# An antibody Fv against a viral DUF5824 domain-containing protein

Our starting design is an antibody Fv that sits on a viral DUF5824 domain-containing protein mainly through its heavy chain (HC), with a little help from its light chain (LC). Every structure and binding effect here is computed, not measured.

Target: MAVRRKPLSAKTLATLRAKAKKSKLFNLADLKASFRRGQGAFLSAGSRPRIPMNAWAMARVNKLIKRGRSGTFDKDIIRRASKRKRK

Starting design: VH: EVQLQQSGPGLVKPSQTLSLTCAISGDSGDDGYIAWNWIRQSPSRGLEWLGRTDFSDFRFNDYAVSVKSRITINPDTSKNQFSLQLNSVTPEDTAVYYCARVYDDPTNPSSSDALDVWGQGTMVTVSS VL: QAVVTQPASVSGSPGQSITISCTGTSSDVGNFKYVSWYQQHPGKAPKLIIYEVSKRPSGISYRFSGSKSGNTASLTISGLQAEDEANYYCSSFAGDQSFGGGTKVTVL

Numbering runs sequentially along each chain, and residues without an HC or LC label belong to the target.

In the middle of the site, HC Y33 lies against target I51 and A55. To one side, CDR-H2 places HC F58 among K11, T12, N54, A55 and M58. CDR-H3 stretches from the loop around R48 to the helix bearing W56 and K63, while LC F93 rests on R50. Each round makes replacements in the template, the best design so far.

## The central helix and its flanks

Round 1 brings Y to D at HC position 33, F to L at HC position 60 and A to I at LC position 94. Predicted binding is greatly reduced. In the template, the two HC rings cover I51, P52 and A55, and LC A94 has no stable contact. The variant cannot be placed reliably, so blaming lost aromatic packing is only an inference.

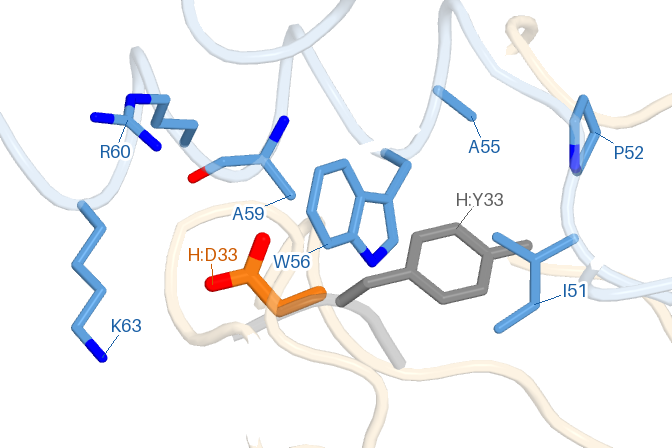
Y to D at HC position 33, overlaid on the template's pose near I51 and A55, with the old side chain gray, the new one orange and target residues blue. Throughout, dashed lines are the polar contacts of just the one model drawn; the description keeps to bonds found in a majority of the models.

Round 2 tries D to P at HC position 57, P to I at HC position 106 and F to R at LC position 93. Predicted binding is essentially unchanged, so the template stays. HC I106 adds K63 and F73 to the proline's contacts, but HC P57 trades packing and a K19 salt bridge for a backbone hydrogen bond to K11. LC position 93 shifts from R50 to P49. Gains and losses may cancel.

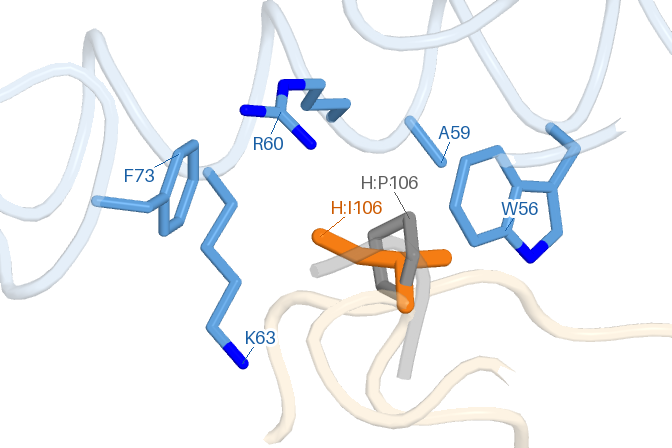
P to I at HC position 106, beside target W56, A59, R60, K63 and F73.

Round 3 combines three HC replacements: F to Y at position 58, D to H at position 104 and P to L at position 109. Predicted affinity increases sharply. HC Y58 keeps a ring against N54 and A55 and gains a hydrogen bond to T12, as its added hydroxyl allows. HC H104 gives up the R48 salt bridge but lies against W56 as well as I51, and HC L109 meets A41 instead of A45 and R48. We cannot divide the credit, and all three enter the template.

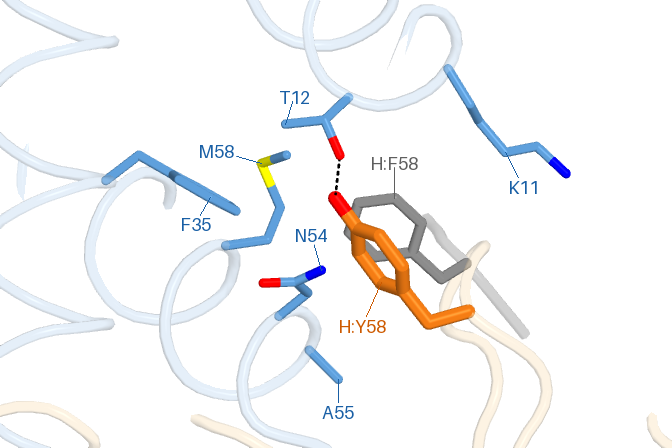
F to Y at HC position 58, among target K11, T12, N54 and A55.

In round 4 we have D to I at HC position 57, D to T at HC position 113 and Y to S at LC position 34. The set is predicted to be harmless but no help, and is not kept. HC I57 retains the K11 contact, adding a backbone hydrogen bond there and packing against T15. The other two positions hardly engage the target before or after. Elsewhere, CDR-H3 loses contacts with W56, perhaps offsetting the gains.

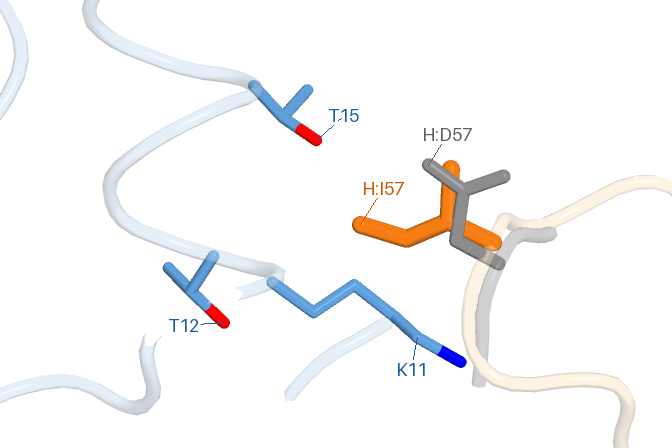
D to I at HC position 57, with target K11, T12 and T15.

## The loop around R50 and I51

Round 5 is a single replacement, A to L at HC position 35. It is predicted to boost binding and joins the template. Where alanine makes no lasting contact, leucine just reaches I51, and LC G95 gains a backbone hydrogen bond to R50. So light a touch explains little, though leucine may fill spare room and steady neighbouring loops.

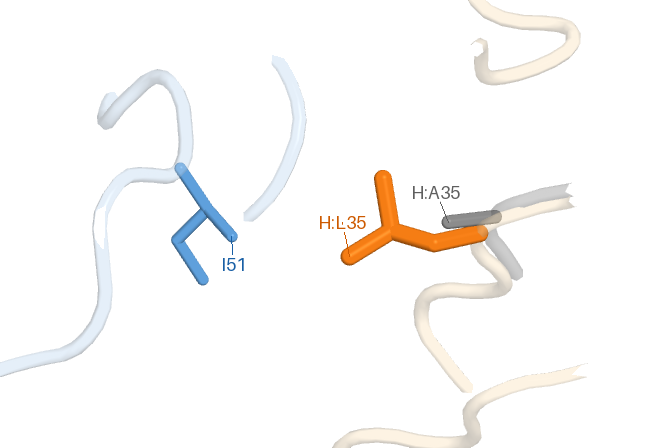
A to L at HC position 35, next to target I51.

Round 6 follows with L to Y at HC position 35. Predicted affinity decreases. Tyrosine packs against I51 and hydrogen-bonds to the backbone of R50 and I51, yet HC R52 loses its own bond to the R50 backbone. Plausibly, this space accommodates leucine, while a bulkier polar ring displaces a useful interaction.

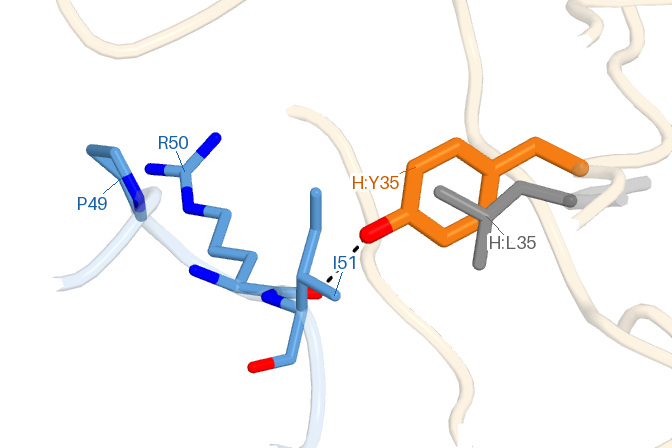
L to Y at HC position 35, by target P49, R50 and I51.

Round 7 introduces D to Y at HC position 54, F to D at HC position 60 and F to Q at LC position 93. Together they are expected to reduce affinity substantially. HC D60 lacks the ring that covers P52, HC position 54 moves from grazing P52 and A55 to grazing R50, and LC Q93 loses a faint R50 contact. The HC R52 bond to the R50 backbone disappears again, suggesting a disturbed hold on this loop.

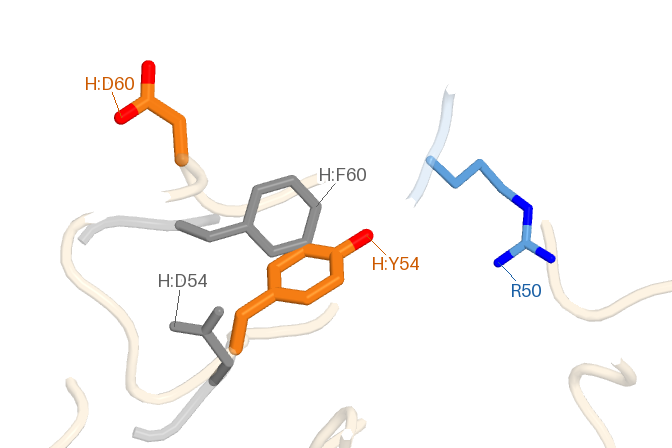
F to D at HC position 60 and D to Y at HC position 54 near target R50, with the old binder overlaid on the new pose.

## The patches around T12 and F42

Round 8 makes one replacement, Y to T at HC position 58. It is predicted to diminish binding. Threonine only brushes K11, leaving behind the T12 hydrogen bond and the contacts with N54 and A55. It has a hydroxyl too, but apparently needs the reach and surface that a ring supplies.

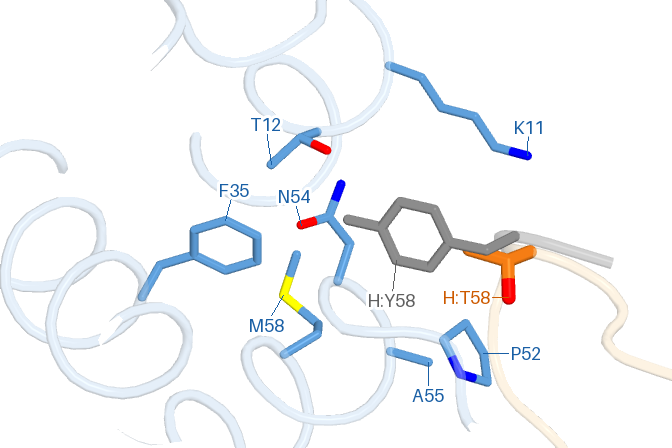
Y to T at HC position 58, amid target K11, T12, N54 and A55.

Round 9 changes the HC with D to M at position 54, S to W at position 56 and L to D at position 109. Predicted affinity falls steeply. In the current template, HC L109 nestles among F42, A45, R48, P49 and W56, whereas aspartate merely skims A45 and R48. A carboxylate probably suits this largely nonpolar patch poorly. However, HC M54 also settles onto A55, HC W56 loses serine's slight touch there, and HC R52 lets go of the R50 backbone, so the cause may be shared.

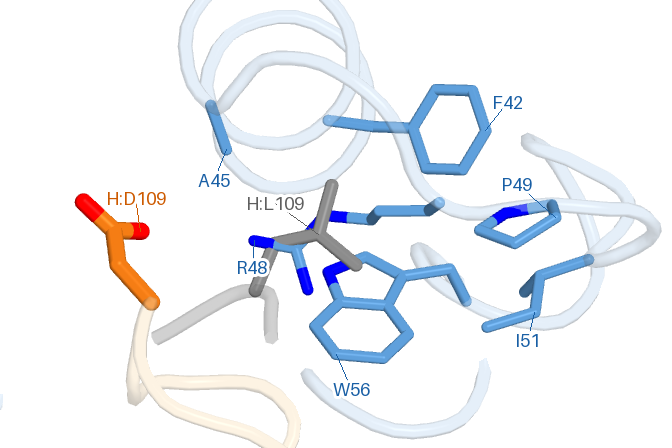
L to D at HC position 109, facing target F42, A45, R48, P49 and W56.

Round 10 pairs D to E at HC position 54 with L to I at HC position 109. The pair is predicted to be harmful. HC E54 stays marginal, brushing A55 but no longer P52. HC I109 keeps most of leucine's partners, losing P49 and gaining a backbone hydrogen bond to R48. Side-chain shape may matter, but the contacts give no clear explanation.

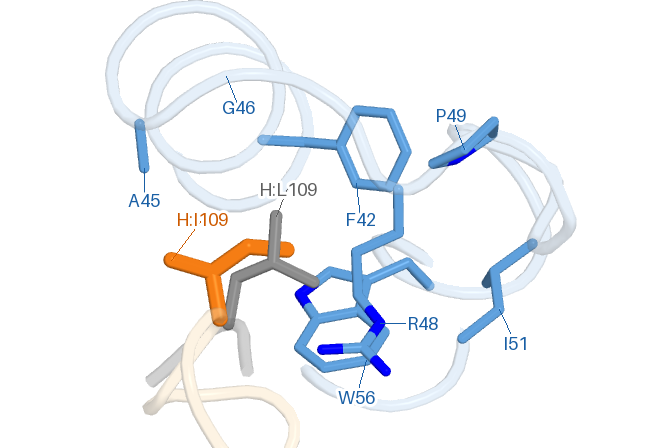
L to I at HC position 109, with target F42, A45, R48, P49 and W56.

For round 11, take Y to L at HC position 58 and G to Y at LC position 95. Predicted binding is much reduced. HC L58 still meets K11, N54 and A55, but has no hydroxyl for T12. LC Y95 preserves the backbone bond to R50. The missing hydrogen bond or the loss of glycine's flexibility could contribute, though the contacts alone hardly explain so large a drop.

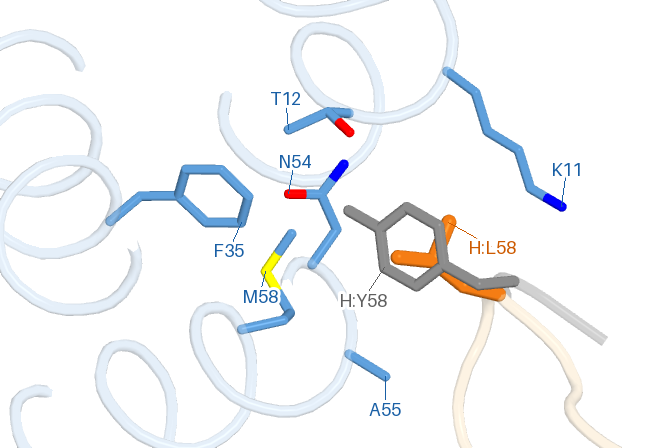
Y to L at HC position 58, near target K11, T12, N54 and A55.

## The centre and the charged rim

Round 12 brings Y to E at HC position 33 and D to L at LC position 96. Predicted affinity decreases greatly. In the template, HC Y33 spans I51, P52, A55, W56 and A59, and LC D96 forms a salt bridge with R50. No trustworthy pose emerges for the variant. We can only infer that putting charge on a nonpolar surface, while removing it beside an arginine, is a poor exchange.

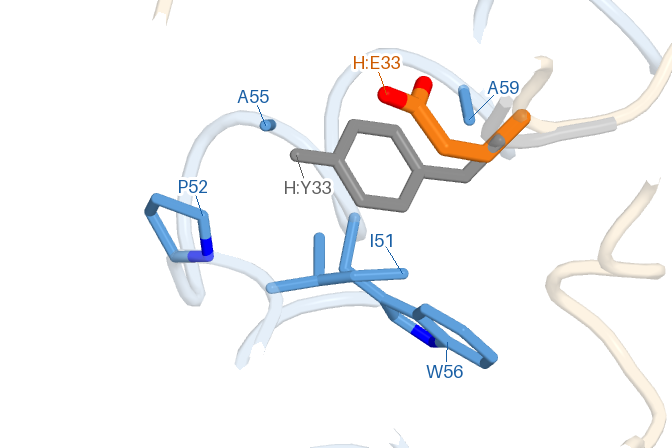
Y to E at HC position 33, with target I51, P52, A55, W56 and A59.

Round 13 couples D to I at HC position 57 with G to D at LC position 95. This is expected to enhance affinity, and both enter the template. HC I57 swaps a hydrogen bond to T15 for packing against T15 and K11, keeping the backbone bond to K11. LC D95 retains the backbone bond to R50, and its charge may complement that basic loop. The same isoleucine brings no net gain with other partners in round 4, so we cannot credit it alone.

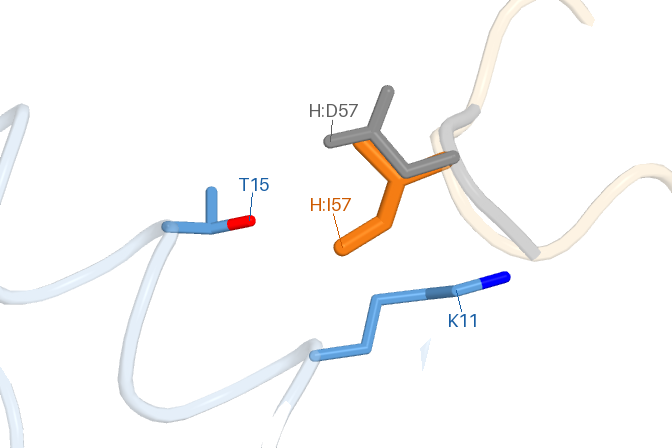
D to I at HC position 57, alongside target K11 and T15.

Round 14 tests Y to H at HC position 103. Predicted binding is reduced. Tyrosine only grazes K63, and histidine makes no consistent contact. Nearby, HC D105 loses its backbone hydrogen bond to W56 and HC L109 leaves P49, so the tyrosine may act indirectly by supporting the shape of CDR-H3.

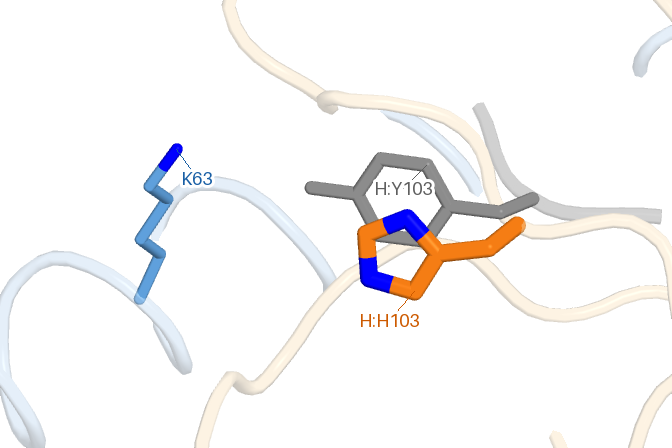
Y to H at HC position 103, near target K63.

Round 15 makes three HC replacements: D to Y at position 31, H to V at position 104 and P to E at position 106. They are predicted to diminish binding. HC Y31 gains a hydrogen bond to K66 but forfeits the R67 salt bridge, and HC V104 touches I51 more lightly than histidine does. HC E106 forms a salt bridge with K63 while HC D105 loses its own, so that pairing seems merely to change hands.

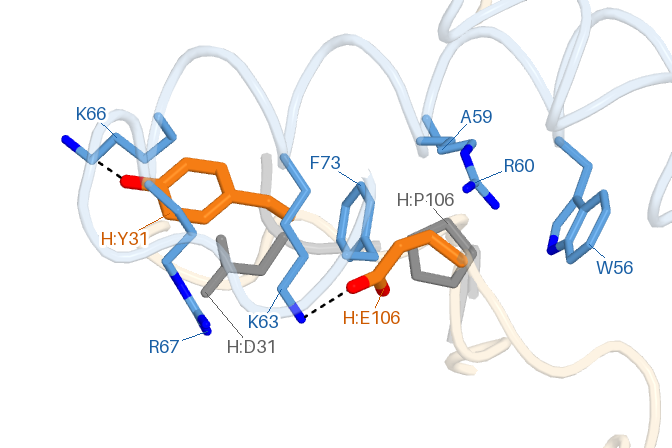
P to E at HC position 106 and D to Y at HC position 31, around target R60, K63, K66, R67 and F73.

## The whole interface

The best design overall is the template from round 13, with predicted binding greatly improved over the start. Its replacements are HC L35, HC I57, HC Y58, HC H104, HC L109 and LC D95, and its interface is modelled with confidence.

Final design: VH: EVQLQQSGPGLVKPSQTLSLTCAISGDSGDDGYILWNWIRQSPSRGLEWLGRTDFSIYRFNDYAVSVKSRITINPDTSKNQFSLQLNSVTPEDTAVYYCARVYHDPTNLSSSDALDVWGQGTMVTVSS VL: QAVVTQPASVSGSPGQSITISCTGTSSDVGNFKYVSWYQQHPGKAPKLIIYEVSKRPSGISYRFSGSKSGNTASLTISGLQAEDEANYYCSSFADDQSFGGGTKVTVL

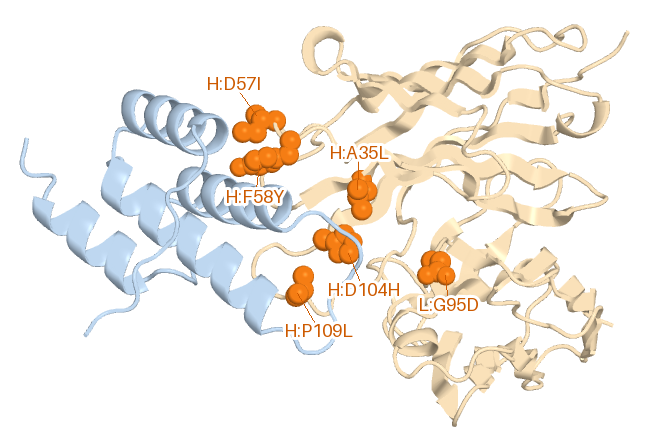
The final complex, with the target pale blue, the binder pale orange and side chains that differ from the start as orange spheres.

So what does this target want? The predictions favor nonpolar packing at the centre, with aromatic rings at HC positions 33 and 60 covering I51, P52 and A55. On the flanks, they favor tyrosine at HC position 58, which both packs and reaches T12, and leucine at HC position 109, against F42 and W56. Leucine at HC position 35 and tyrosine at HC position 103 appear to provide support despite little direct contact. Single replacements back the choices at HC positions 35, 58 and 103. The others, including HC I57, HC H104 and LC D95, rest on combined changes.

Around the basic rim, the favored design pairs HC D31 with R67, HC D105 with K63 and HC D62 with R50, and it keeps HC R52 bonded to the R50 backbone. Yet the target's positive charge does not invite acids everywhere: every variant with one at HC position 33, 60 or 109 has much lower predicted affinity, though always alongside other replacements. The predictions favor keeping those positions uncharged and well packed, avoiding a bulky ring at HC position 35, and preserving the full reach of tyrosine at HC position 58.